Interviewer: Which surface of the target does this antibody Fv cover? The target is a PASTA domain-containing protein from Streptosporangiaceae.

Target: MGSALDRDNVHAFVCEVVEWVVDRIRHAERLPRRSRHVRLPDLTGLPVPEARLRAMEAGVTLTLVRTQPNPPPVPGMVIEQSPDPERRVRRDSAVTVWLRF

Starting antibody: VH: EVQLVESGPSLVKPSQTLSLTCSVTGDSITNHRWNWIRKFPGNKLEFMGYIFSDGIAIYKPSLKSRISITRDTSKNQYFLQLNSVTAEDTATYYCARPLGKSKGGRFILAYWGQGTSVTVSS VL: DIQMTQTTSSLSASLGDGITISCRASQDITDFLNWYQQKPDGTVKLLIYYADKLQSGVPSRFSGSGSGTDYSLTISNLEQEDIATYFCQQDMALPVTFGGGTKLEIK

In silico complex, binder last:
């Protein structure tokens, strides 16, 4: 099992380790020089899965708030956001989005 | 010229529902975010919530369990209902509209009603 | 929630004086700070938005300044009509929050 690494598997494994090491170095170098502020994306009009992706890419976290009781089993849509799009916030700030289903 | 006028009872008994109306002229309530703000004795101002878009209301979390904001677009009015009131809900209640419609400046509250004083007492 | 603090609850000044009212936020609000005037009759008026932008119709003797967590409202050449309570309010994040107010009295 562990000895079954052929050349292609060794290349893939090495690439993953290199990517992991680069990511660890990038994390270490970002402390304490990490960007203090990030620009908020416009999440309004997006379904939750896309809003989560955009928030992650921007370096913020989401807090989801429902505007309807007992929503149907569908992705919610963002109808309001706080803070506003284009505002600069500290990295890893919580951004609240209100959902309509 | 945009004008907002609050109306409703000045005295409400504890445990009852406080119901207020904001009558709007000079603008359509289908535009903008229409707010309710209250001022307690001792000058503390509190944002309560607003109504916007297709009648969606957003509330201050601490009030969410007992507040309702609704509207009647045909009368160009929006309403506050606050359930299960206590003496701590004694305040002057204001309706307010922000300066603009856009995402920027959502709570630059440029237009205020005159306020209506509500006392919650037995 | 973002707390807004106006340390001075009351100020006394003479006509023609200049005064400065301070407001501090519990976190960086990046200039999303508004100032309001409430007259003794209860009416409320927007004075300043975005920390330093003068609202239309407000006399130029009013000005705002500051950044980050610390903001100020300055009133120069005080007039009798300036007797009021002044509130700061953050417009950074919901729920929007207000300072406790600073009451201006004329000696």

Designer: It covers strands and loops where the target's acidic Glu80 and Asp84 lie among hydrophobic Ile79 and Trp98 and basic Arg87 and Arg88. All structures and binding outcomes here are predictions, not measurements. Numbering runs sequentially along each chain.

Interviewer: What happens with heavy-chain G105N + light-chain M92Q?

Designer: Computed binding goes up, making this the current lead. In CDR-L3, Met92 rests against target Val89, whereas Gln92 hydrogen-bonds to the target's Arg88 backbone. Heavy-chain Asn105 holds no lasting contact. An amide plausibly suits that backbone, but the two changes share the credit.

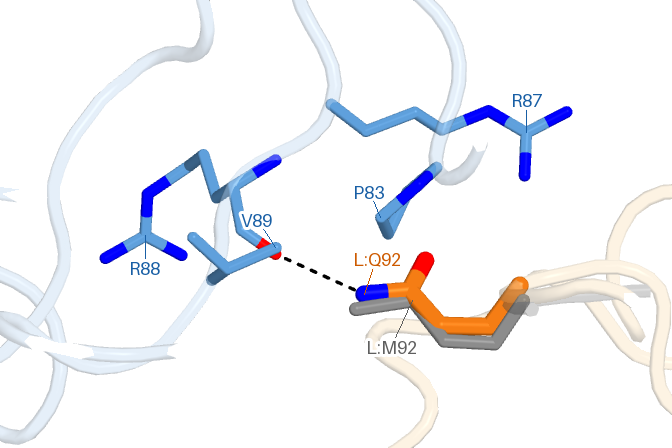
Light-chain M92Q, old side chain gray and new orange, with target Arg87, Arg88 and Val89 in blue. In every panel, a dashed line is a polar contact in that particular model; the text counts only contacts that most of the models share.

Interviewer: And heavy-chain I56L + G104F + light-chain F32Y?

Designer: The modelled interaction gets much weaker. Heavy-chain Phe104 and light-chain Tyr32 add contacts, but the antibody shifts. Leu56 in CDR-H2 loses target Arg100, and heavy-chain Lys64 releases the target's Arg66 backbone. No single change can be blamed.

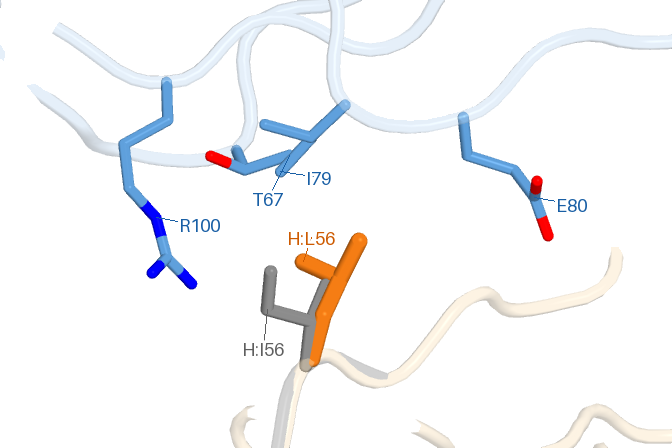
Heavy-chain I56L near target Thr67, Ile79 and Arg100, with the old binder overlaid on the new pose.

Interviewer: How about heavy-chain F52L + R106D?

Designer: That is predicted to destabilize the complex. Leu52 still touches target Glu80, but Arg106 in CDR-H3 gives up salt bridges to target Glu80 and Asp84. Aspartate puts a negative charge beside Asp84, probably repelling it, and the pose moves.

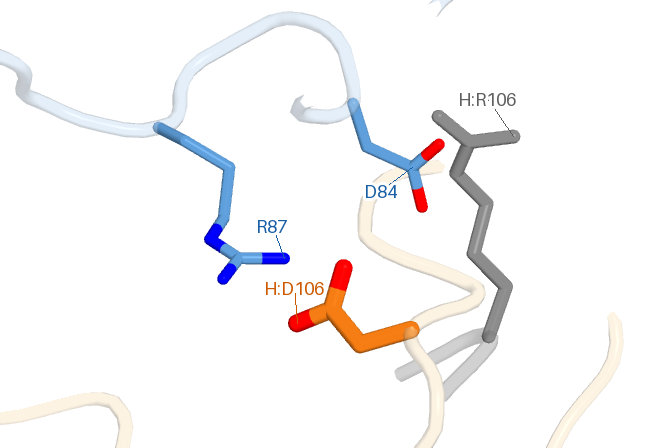
Heavy-chain R106D near target Asp84 and Arg87, with the old binder overlaid on the new pose.

Interviewer: What of heavy-chain G104S + light-chain T30Y + Q92M?

Designer: Computed binding drops sharply. Restoring methionine removes the amide that bonds to the target's Arg88 backbone, but the antibody cannot be placed reliably, so the cause stays uncertain.

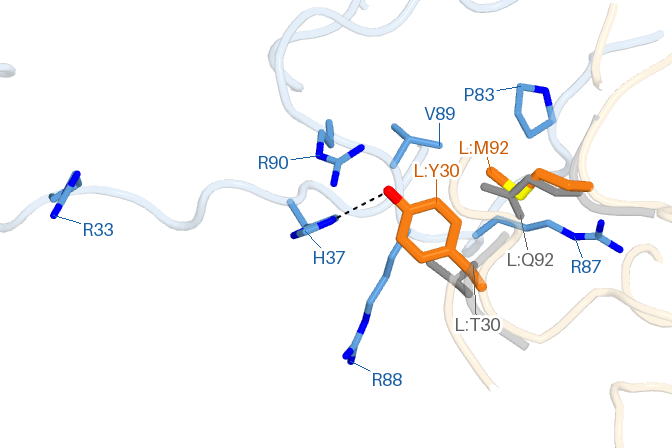
Light-chain Q92M + T30Y with target His37, Arg88 and Val89.

Interviewer: And light-chain F32Y alone?

Designer: Computed binding is about level, so the current lead stays. Either ring in this CDR-L1 position lies against target Arg87, and the hydroxyl adds no contact.

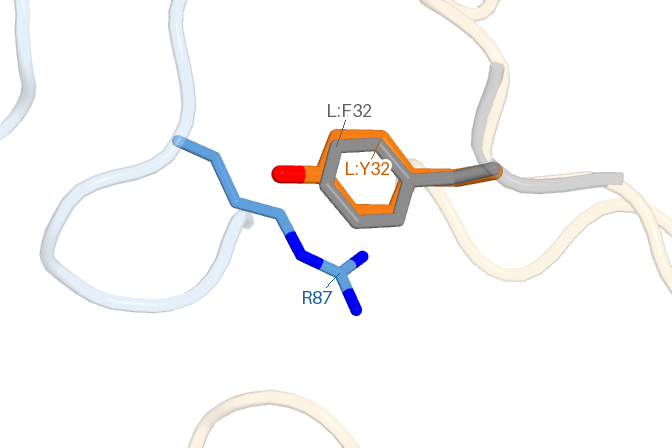
Light-chain F32Y beside target Arg87.

Interviewer: What does light-chain T30L do?

Designer: It weakens the modelled interaction. Thr30 in CDR-L1 only grazes target Arg88, while leucine sits firmly against it. That extra contact doesn't explain the decline.

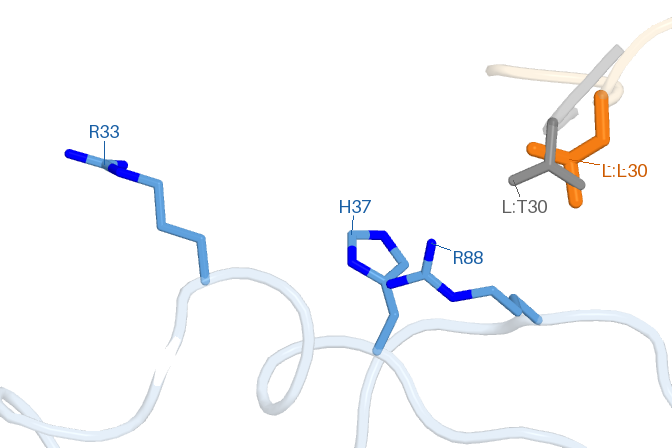
Light-chain T30L with target Arg33, His37 and Arg88.

Interviewer: And heavy-chain I58L?

Designer: Computed binding goes down steeply, leaving no dependable pose. Ile58 in CDR-H2 lies against target Trp98. Leucine is similarly hydrophobic but branches farther from the backbone, so shape probably matters here.

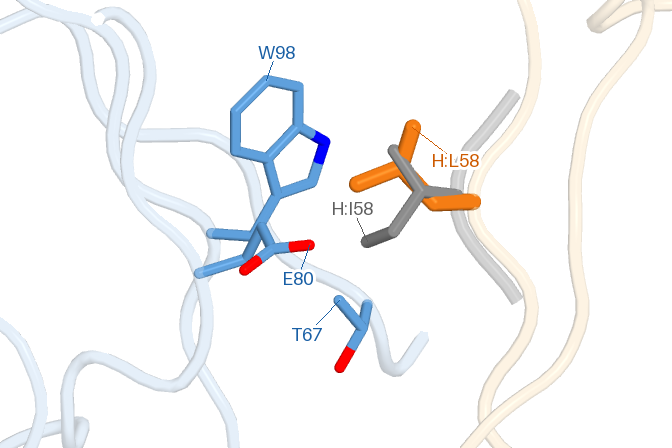
Heavy-chain I58L with target Thr67, Glu80 and Trp98.

Interviewer: How does heavy-chain D54L + light-chain D28E + L94E fare?

Designer: The modelled interaction gets weaker. Heavy-chain Leu54 gains contact with target Arg100, and light-chain Glu28 stays peripheral. In CDR-L3, Leu94 nestles against target Ser82 and Trp98. Glutamate still hydrogen-bonds to Ser82, but loses Trp98 and brings like charge near target Asp84. That may contribute, although the whole pose also shifts.

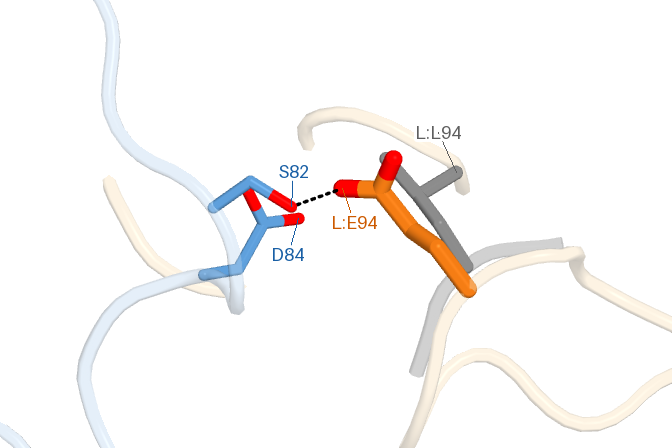
Light-chain L94E near target Ser82 and Asp84, with the old binder overlaid on the new pose.

Interviewer: What about heavy-chain R106F?

Designer: It is predicted to destabilize the complex severely, and the placement becomes uncertain. Phenylalanine cannot replace arginine's salt bridges to target Glu80 and Asp84, or its hydrogen bond to the target's Gln81 backbone. Together with the aspartate variant, this suggests the acidic patch needs a positive partner.

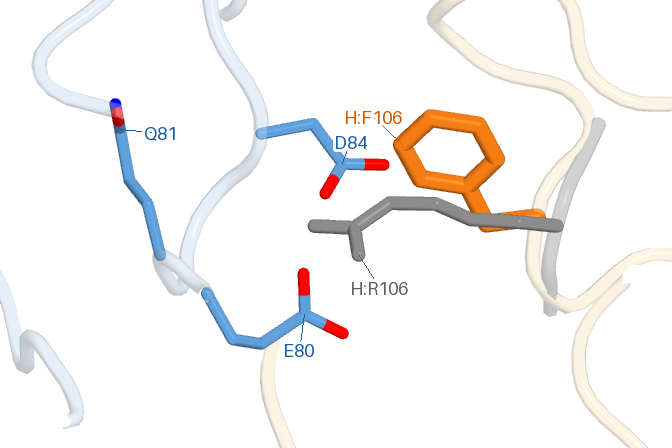
Heavy-chain R106F with target Glu80, Gln81 and Asp84.

Interviewer: And light-chain D28Y?

Designer: Computed binding hardly moves, and the change is not kept. Both side chains merely brush target His37 from CDR-L1, consistent with a position on the rim.

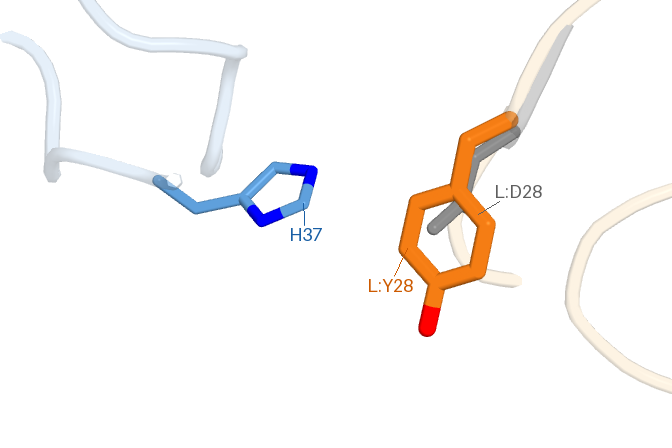
Light-chain D28Y near target His37, with the old binder overlaid on the new pose.

Interviewer: What comes of heavy-chain L99P + light-chain T30Y + F32Y?

Designer: The modelled interaction gets stronger, and all three enter the current lead. Light-chain Tyr30 reaches much farther than threonine, hydrogen-bonding to target His37 and lying against His37, Arg88 and Val89. A ring with a polar tip may suit this patch better than leucine does. Light-chain Tyr32 stays on target Arg87, while heavy-chain position 99 has no stable contact before or after. Tyr30 is not isolated, though, and it also appears in an earlier variant that fares badly.

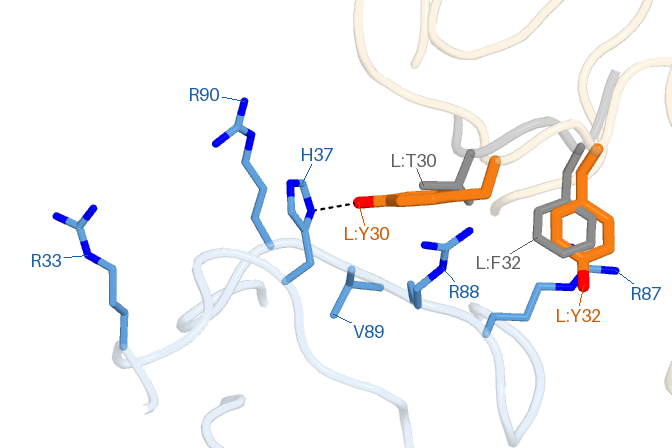
Light-chain T30Y + F32Y with target His37, Arg87, Arg88 and Val89.

Interviewer: And heavy-chain I58K + light-chain Y30W + Y32Q?

Designer: Computed binding falls a long way, with no trustworthy pose to inspect. Lysine puts charge where isoleucine meets target Trp98, tryptophan lacks the hydroxyl for target His37, and glutamine removes the ring from target Arg87. Any of these could matter.

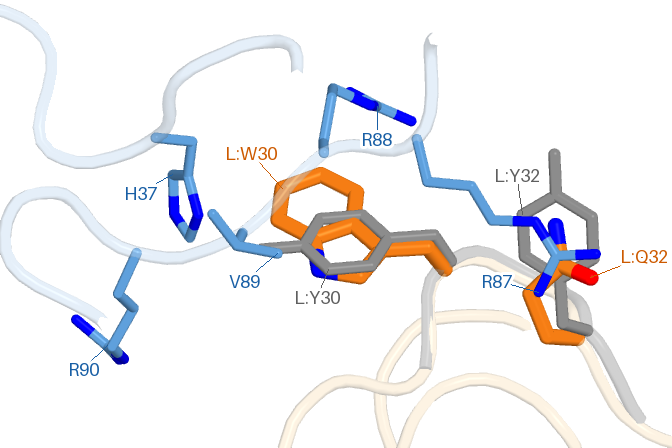
Light-chain Y30W + Y32Q near target His37, Arg87 and Arg88, with the variant overlaid on the earlier pose.

Interviewer: How about heavy-chain G104S + light-chain Y32F + A93S?

Designer: The modelled interaction is essentially unchanged, so the current lead stands. Heavy-chain Ser104 makes a backbone hydrogen bond to target Arg87, light-chain Phe32 keeps the ring contact there, and light-chain Ser93 settles against target Pro83. Meanwhile light-chain Asp91 loses its salt bridge to Arg87, perhaps cancelling the gains.

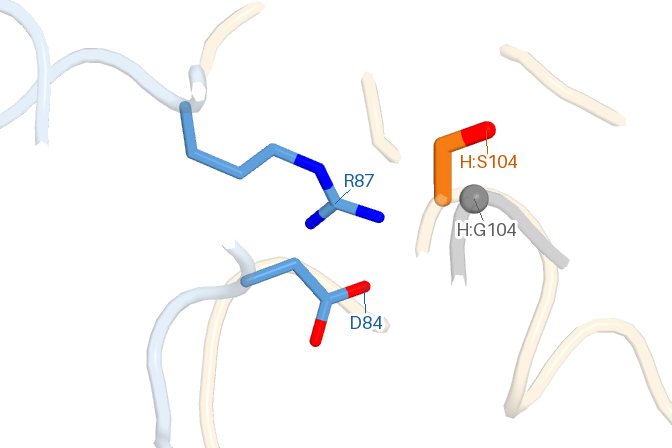
Heavy-chain G104S with target Asp84 and Arg87.

Interviewer: What about heavy-chain F52Q + I56R + light-chain D91L?

Designer: This variant is predicted to destabilize the complex greatly, and its pose is unresolved. In the current lead, heavy-chain Phe52 and Ile56 cover target Ile79, and light-chain Asp91 pairs with target Arg87. The changes make that cover polar, remove the charge pair and may bring arginine near target Arg100. Their separate effects are unknown.

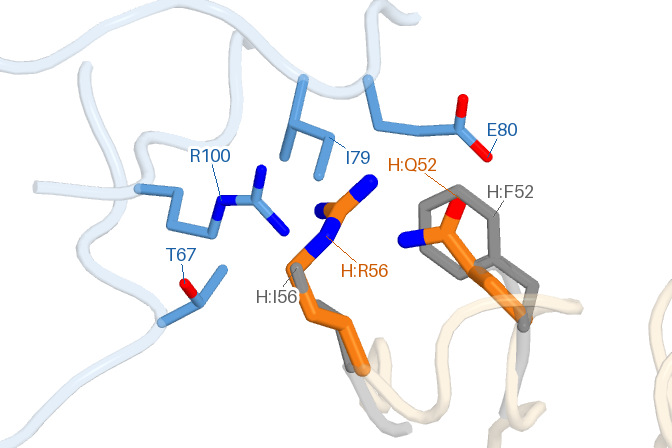
Heavy-chain I56R + F52Q near target Ile79, Glu80 and Arg100, with the variant overlaid on the earlier pose.

Interviewer: And light-chain Y30D + Q92E?

Designer: Computed binding goes far down, and no clear pose emerges. Acids might seem suited to the target's Arg87 and Arg88, but Tyr30 offers a broad ring and Gln92 bonds to backbone. Aspartate lacks the ring and glutamate lacks the amide's hydrogen-bond donor, which may explain the loss.

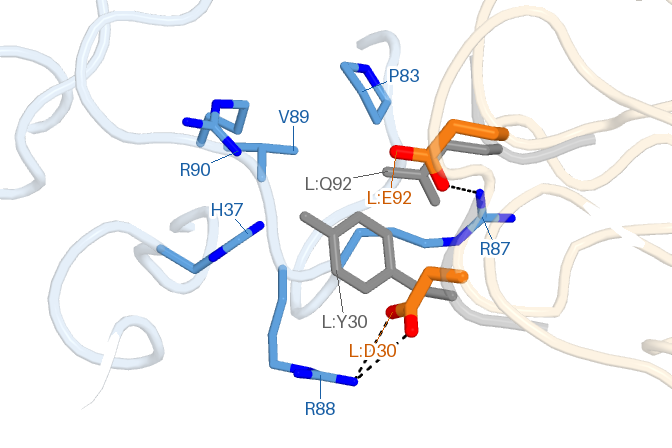
Light-chain Q92E + Y30D with target His37, Arg87, Arg88 and Val89.

Interviewer: What does heavy-chain F107G do?

Designer: It is predicted to stabilize the complex and joins the current lead. Neither residue at this CDR-H3 position touches the target consistently. Elsewhere, heavy-chain Ile58 gains contact with target Glu80, and heavy-chain Arg106 with target Asp84. Removing the ring may let the loops settle closer.

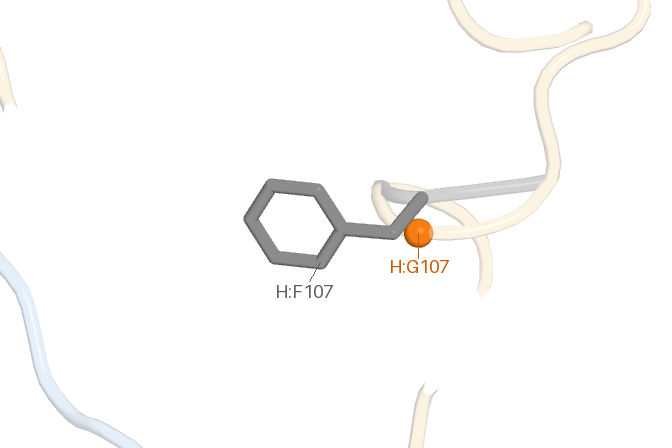
Heavy-chain F107G, with no target residue near enough to draw.

Interviewer: Which design comes out best overall?

Designer: That one, with computed binding far above the start. It carries heavy-chain L99P + G105N + F107G and light-chain T30Y + F32Y + M92Q.

Final antibody: VH: EVQLVESGPSLVKPSQTLSLTCSVTGDSITNHRWNWIRKFPGNKLEFMGYIFSDGIAIYKPSLKSRISITRDTSKNQYFLQLNSVTAEDTATYYCARPPGKSKGNRGILAYWGQGTSVTVSS VL: DIQMTQTTSSLSASLGDGITISCRASQDIYDYLNWYQQKPDGTVKLLIYYADKLQSGVPSRFSGSGSGTDYSLTISNLEQEDIATYFCQQDQALPVTFGGGTKLEIK

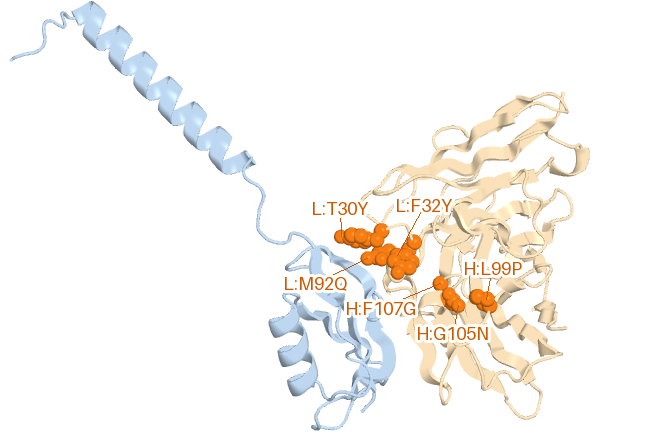
The whole final complex, target pale blue and binder pale orange, with side chains that differ from the start as orange spheres.

Interviewer: So what does this target want from a binder?

Designer: The predictions favor positive charge facing its acids: heavy-chain Arg106 at target Glu80 and Asp84, supported by heavy-chain Arg33 at Glu80 and heavy-chain Lys103 at target Asp42. They favor hydrophobic cover over target Ile79 and Trp98, from heavy-chain Phe52, Ile56 and Ile58 and light-chain Leu94.

Around target His37, Arg87 and Arg88, the preferred light chain offers Tyr30, either phenylalanine or tyrosine at 32, acidic Asp91 and neutral Gln92, though much of that evidence comes from combined changes. Away from direct contact, glycine is favored over phenylalanine at heavy-chain 107.

The predictions argue against acids near target Asp84, against trading rings or amides for acids just because arginines are nearby, and against even the modest swap to leucine at heavy-chain 58.